# Side-chain changes in a nanobody designed against RaiA

The target was the bacterial ribosome-associated translation inhibitor RaiA: MIEAITITGIKYDLDDTTKKYVTKKIGRLDRYLPKHARKSVTADVRLKEVNKDHGNKYEAEVVLTVPGGVVEASDSTVNMLAAVDIVEMKLMTQLRKYKQATMPHVGSRGVLSRFKRSYARES

Starting nanobody, numbered sequentially along the chain: QVQLVESGGGLVQAGGSLRLSCAASGFTISSYNMGWYRQAPGKEREFVAAIGWLSGSTYYADSVKGRFTISRDNAKNTVYLQMNSLKPEDTAVYYCAVGDGVTLTNPAFVDYWGQGTQVTVSS

All structures and outcomes described here were predicted computationally and have not been verified by measurement.

## Asn33Val

Binder Asn33, in CDR1, grazed target Glu72. With valine in its place, predicted binding was weaker, and the starting design remained the reference. The mutant could not be placed reliably on the target, so its contacts offered no explanation.

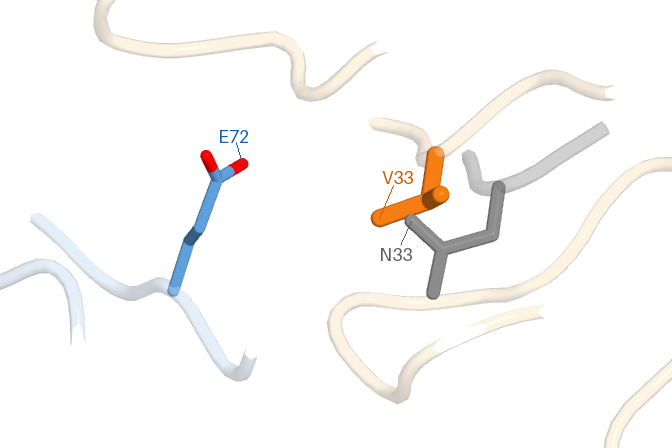
Asn33Val near target Glu72, with the old side chain gray, the new one orange and target residues blue. In every panel, a dashed line is a polar contact in that particular model; only those that persist from model to model count as bonds in the text.

## Asp100Phe + Val102Phe

Phenylalanine replaced two CDR3 residues: Asp100, which lightly touched target Lys97, and Val102, which rested against target Gln94 and Tyr98. The mutant ranked lower than the reference. Its binding mode was uncertain; the rings may have been too bulky beside this target helix.

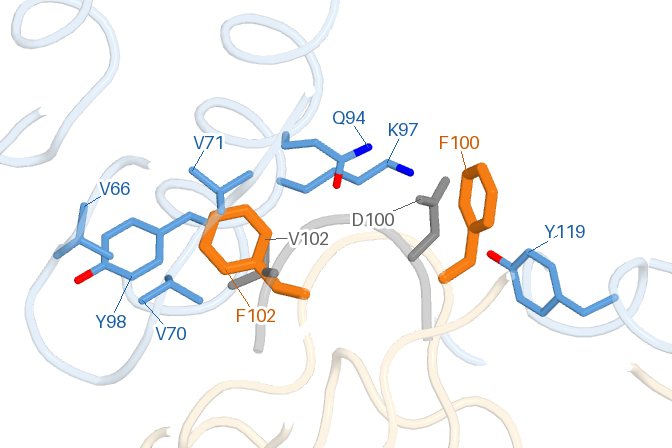
Asp100Phe + Val102Phe among target residues including Gln94, Lys97 and Tyr98.

## Val110Ala + Asp111Gly

These changes trimmed CDR3 Val110, which had no lasting target contact, and Asp111, which brushed target Lys97, Phe115 and Lys116. Predicted affinity was far lower than the reference's. No dependable pose emerged. Removing a negative charge near lysines, or loosening the loop, could have been responsible.

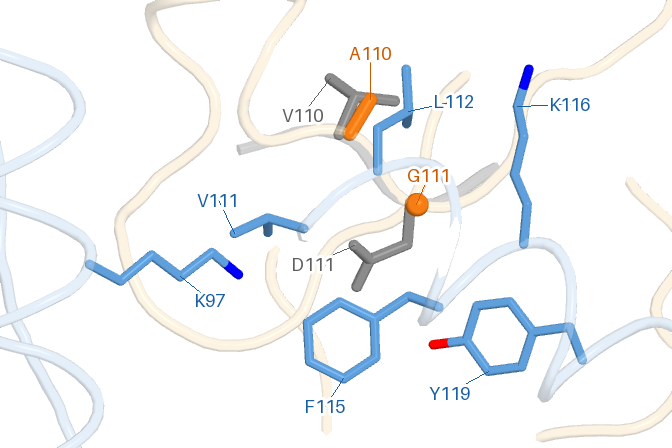
Val110Ala + Asp111Gly laid onto the reference pose, near target Lys97, Phe115 and Lys116.

## Ser31Thr + Ala108Ser

CDR1 Ser31, without a steady target partner, became threonine, and CDR3 Ala108, which lay against target Ala101, became serine. This mutant was predicted to bind more tightly and became the reference. Thr31 stayed out of contact and Ser108 only skimmed Ala101, but binder Asp100 gained a salt bridge to target Lys97. The benefit may have been indirect and could not be assigned to either change.

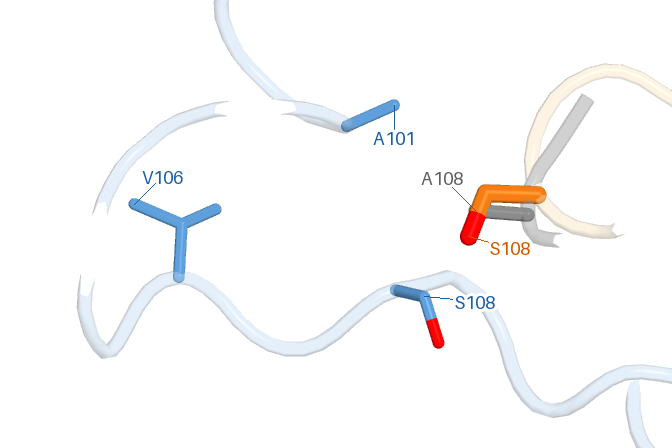
Ala108Ser beside target Ala101 and Val106.

## Thr103Val

CDR3 Thr103 bonded to the backbone of target Val70 through both its main chain and its hydroxyl. Changing it to valine made predicted binding much weaker than the reference's. The pose was unresolved, but valine has nearly threonine's shape without the hydroxyl, suggesting that the side-chain hydrogen bond mattered.

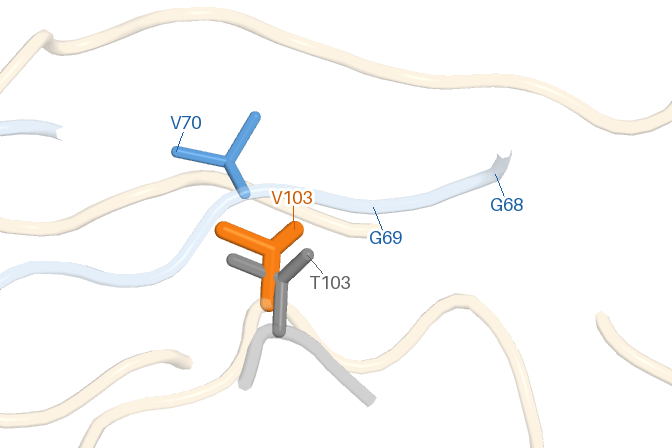
Thr103Val next to target Gly68, Gly69 and Val70.

## Val102Leu + Tyr112Gln

In CDR3, leucine replaced Val102, now nestled against target Val71 and Tyr98, and glutamine replaced Tyr112, which grazed target Phe115. The mutant ranked far below the reference and had no reliable pose. Together with the earlier phenylalanine, this hinted at limited room around position 102, although neither change there was made alone.

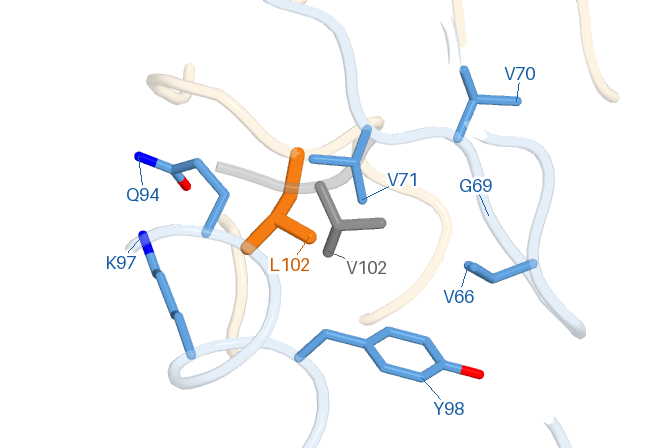
Val102Leu among target residues including Val71 and Tyr98.

## Asn33Lys

Binder Asn33, still in marginal contact with target Glu72, was changed to lysine. Relative to the reference, predicted affinity was much lower. Lys33 hydrogen-bonded to the backbone of target Val70 instead of pairing with the glutamate. Binder Thr103 exchanged its Val70 bonds for one to target Gly68, and binder Phe109 lost its packing against target Tyr98. The lysine apparently displaced a better partner for the target strand.

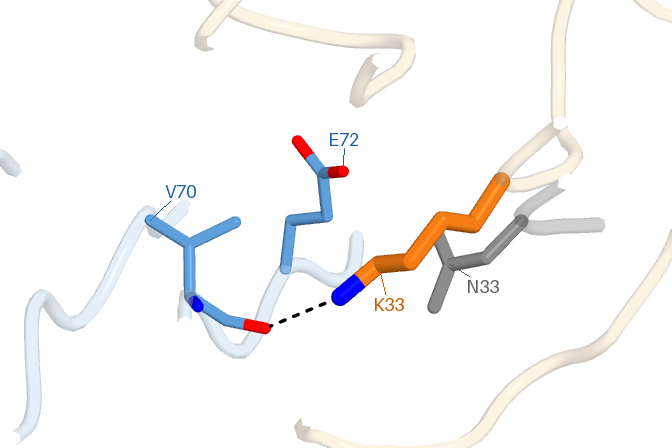
Asn33Lys with target Val70 and Glu72.

## Gly52Arg

Arginine was introduced at CDR2 Gly52, which just reached target Glu72. The mutant was predicted to bind far more weakly than the reference. No trustworthy placement was found; despite its complementary charge, arginine probably needed more space than was available.

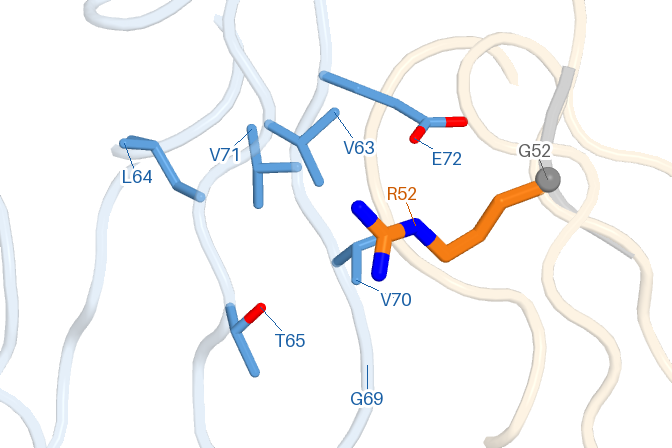
Gly52Arg laid onto the reference pose, near target Val63, Val70 and Glu72.

## Gly52Ser + Ser57Thr

The same glycine beside target Glu72 became serine, while CDR2 Ser57, with no consistent target contact, became threonine. Predicted binding was stronger, and both changes were carried forward. In a shifted pose, Ser52 hydrogen-bonded to Glu72, and Thr57 lightly touched target Val70 and Glu72. A small hydroxyl plausibly suited the carboxylate, though its contribution was not isolated.

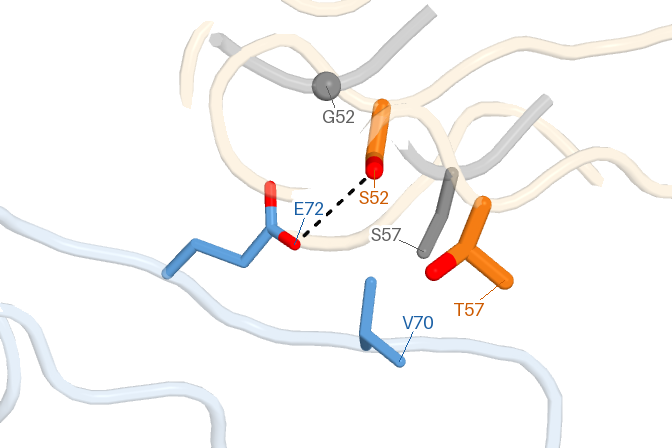
Gly52Ser + Ser57Thr with target Val70 and Glu72.

## Gly101Trp

CDR3 Gly101, in faint contact with target Val70, Gln94 and Lys97, was changed to tryptophan. The mutant ranked much lower than the new reference. Trp101 merely grazed Val70, and the binder moved, gaining contacts elsewhere but losing the bonds from its Thr103 to Val70 and the packing of its Val102 against target Gly69. The large ring likely pushed the loop off the strand.

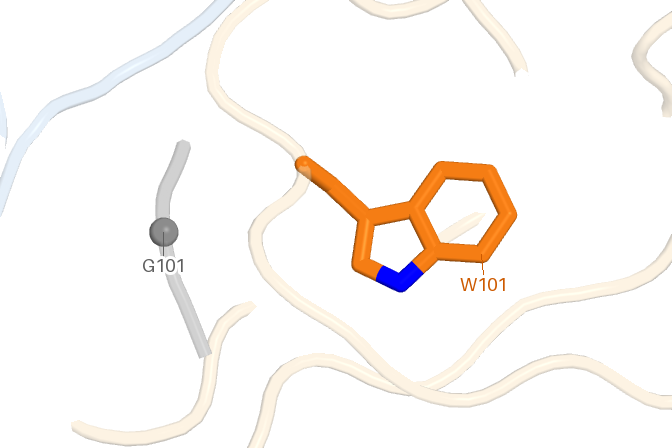
Gly101Trp, with the reference binder laid onto the new pose.

## Ser52Arg + Leu54Lys

Basic residues replaced CDR2 Ser52, hydrogen-bonded to target Glu72, and Leu54, which lay against target Glu61, Glu72 and Ser74 and bonded to Glu72 through its backbone. Predicted affinity fell far below the reference's. The pose was indeterminate, as with Gly52Arg, again suggesting crowding at position 52, although the lysine may also have contributed.

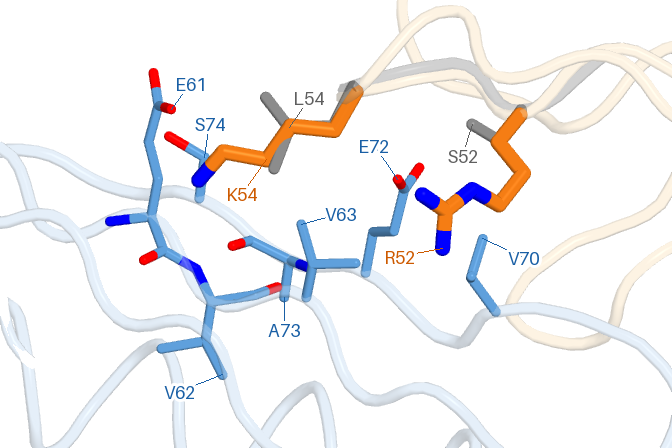
Ser52Arg + Leu54Lys laid onto the reference pose, near target Glu61, Glu72 and Ser74.

## Trp53Gln

CDR2 Trp53 covered target Glu72 and Ala73. With glutamine there, predicted binding was far weaker than for the reference. Gln53 still touched Glu72 and bonded to it through its backbone, but the pose changed. Despite new contacts elsewhere, binder Ser52 and Ser55 lost their side-chain bonds to Glu72, and binder Leu54 left target Glu61. The indole may have held CDR2 in register.

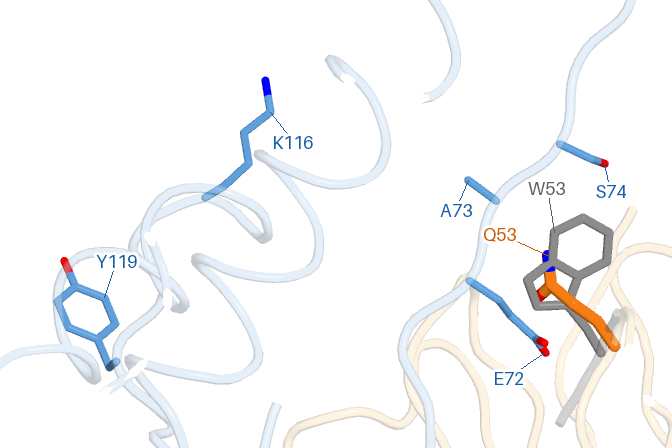
Trp53Gln near target Glu72, Ala73 and Ser74.

## Phe109Gln

Glutamine replaced CDR3 Phe109, whose ring sat against Tyr98, Ala101 and Thr102 of the target helix. This mutant was predicted to bind much more weakly than the reference. Gln109 found no stable partner, the pose shifted, and binder Val102 lost its packing against target Val70. A flexible polar amide seemed a poor match for this largely nonpolar patch.

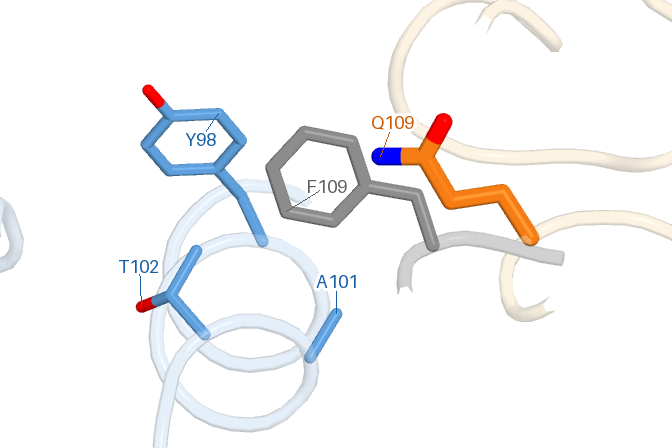
Phe109Gln with target Tyr98, Ala101 and Thr102.

## Ser55Arg

CDR2 Ser55, whose backbone and hydroxyl both bonded to target Glu72, became arginine. Predicted affinity was higher, and the mutant became the reference. Arg55 kept the backbone bond, formed salt bridges with target Asp44 and Glu61, and lay along target Arg46 and Val63. Binder Asp100 also gained a backbone hydrogen bond to target Gln94, while binder Val102 lost its packing against target Val70. Reaching the acidic residues presumably outweighed repulsion from Arg46.

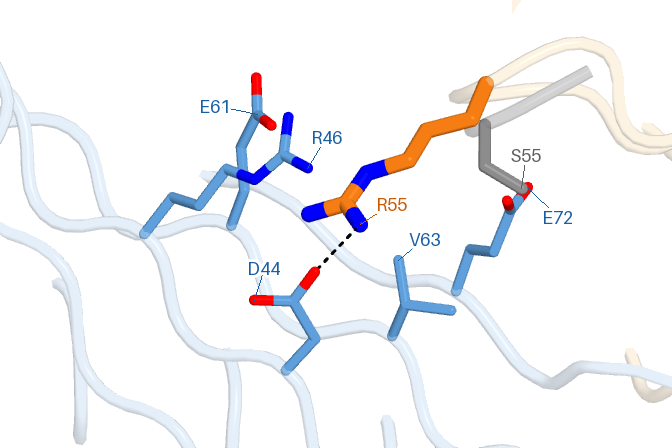
Ser55Arg with target Asp44, Arg46, Glu61, Val63 and Glu72.

## Phe27Tyr + Phe109Ala

CDR1 Phe27, lacking steady target contact, became tyrosine, and CDR3 Phe109, still against target Tyr98, Ala101 and Thr102, became alanine. The pair ranked far lower than the reference. Neither new residue engaged the target, the pose moved, and binder Asp100 lost its bond to target Gln94. Given the Phe109Gln result, the missing ring was the likelier cause.

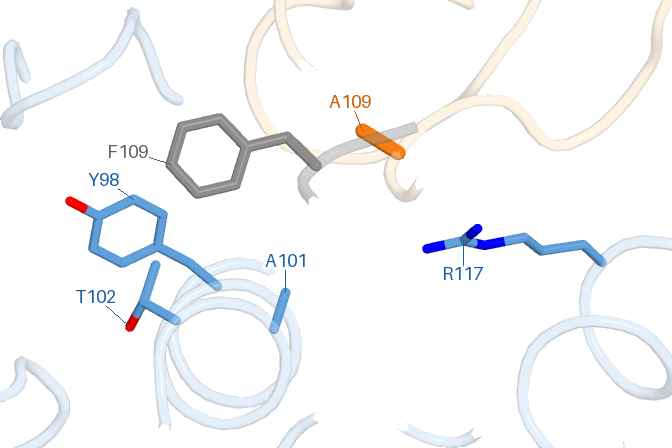
Phe109Ala near target Tyr98, Ala101 and Thr102.

## Val110Asn

CDR3 Val110, which made no persistent target contact, was changed to asparagine. Compared with the reference, predicted binding was much weaker. Asn110 also lacked a partner, yet the binder shifted, breaking bonds from its Asp100, Thr103 and Asp111 to target Gln94, Val70 and Lys97, respectively. Valine may have supported the loop's shape, which would also fit Val110Ala + Asp111Gly.

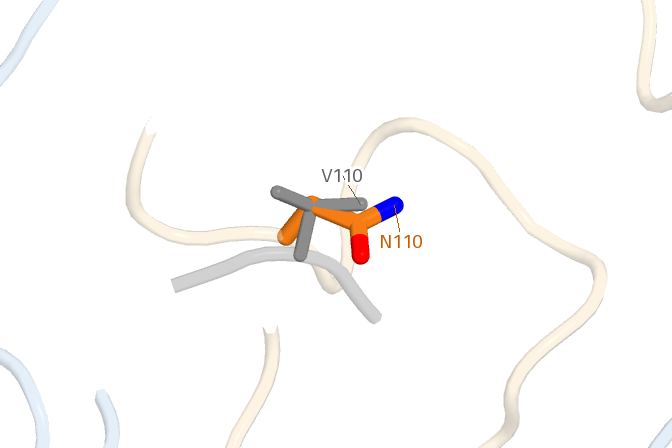
Val110Asn, with no target residue near enough to be drawn.

## Gly26Gln + Asp111Phe

Glutamine replaced CDR1 Gly26, which had no regular target contact, and phenylalanine replaced CDR3 Asp111, by now salt-bridged to target Lys97. Predicted affinity was lower than the reference's. Gln26 remained unengaged. In an altered pose, binder Phe111 and Tyr112 met target Phe115, and binder Tyr32 bonded to target Arg114. Such gains apparently did not offset losing the salt bridge and the bond from binder Asp100 to target Gln94.

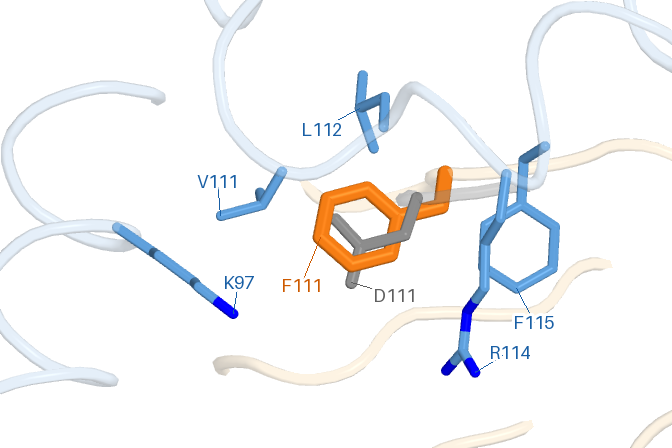
Asp111Phe near target Lys97, Arg114 and Phe115.

## Trp53Tyr + Tyr112Phe

Binder Trp53, which covered target Glu72 and Ala73 and now hydrogen-bonded to Glu72, became tyrosine; binder Tyr112, no longer in steady contact, became phenylalanine. The mutant ranked lower, and the reference was retained. Tyr53 stayed against Glu72 and bonded to the backbone of target Ser74, while Phe112 had no partner. Some contacts formed elsewhere, but binder Ser52 and Arg55 lost their bonds to Glu72. As with glutamine, replacing the tryptophan seemed to disturb its neighbors, although this change was not isolated.

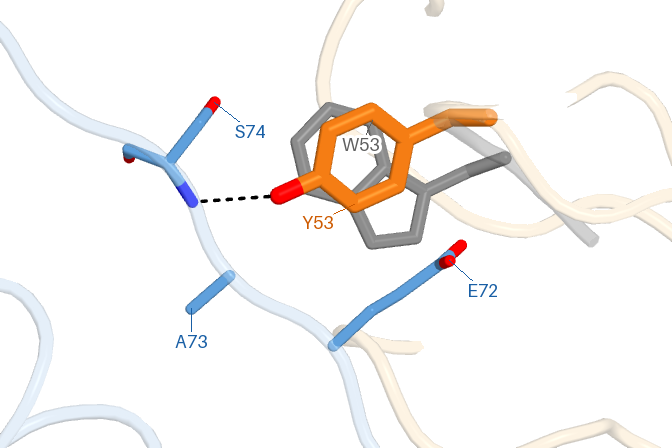
Trp53Tyr with target Glu72, Ala73 and Ser74.

## Ser31Thr + Gly52Ser + Ser55Arg + Ser57Thr + Ala108Ser

The best design carried these five changes, ranked far higher than the starting nanobody and had a confidently predicted interface: QVQLVESGGGLVQAGGSLRLSCAASGFTISTYNMGWYRQAPGKEREFVAAISWLRGTTYYADSVKGRFTISRDNAKNTVYLQMNSLKPEDTAVYYCAVGDGVTLTNPSFVDYWGQGTQVTVSS

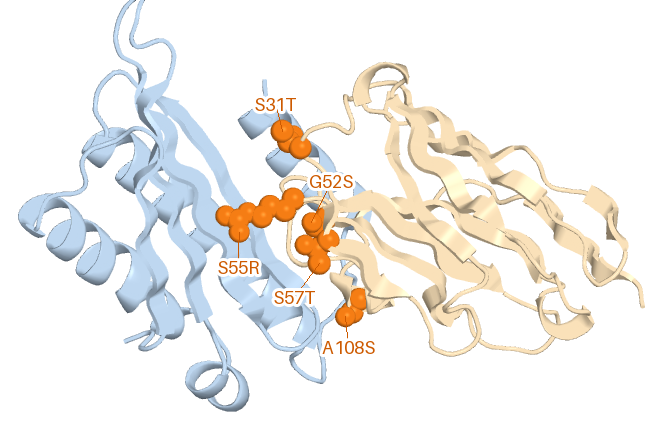
The final complex, with the target pale blue, the binder pale orange and the changed side chains as orange spheres.

The predictions favored a binder that engaged both the target strand from Gly69 to Ser74 and the helix from Gln94 to Thr102. In CDR2, this meant a small hydrogen-bond donor at 52 facing target Glu72, tryptophan at 53 and the retained leucine at 54 for packing, and a long basic side chain at 55 to reach target Asp44 and Glu61.

In CDR3, they favored threonine at 103 for the backbone of target Val70, an aromatic ring at 109 against the helix, and valine at 110, probably as loop support. Paired changes gave less direct support for a compact valine at 102 and for aspartates at 100 and 111 beside target Lys97. The predictions disfavored bulk at binder positions 52 and 101, valine or lysine at 33, and changes that gained new contacts at the expense of the established hydrogen bonds to target Val70 or those of binder Ser52 to target Glu72.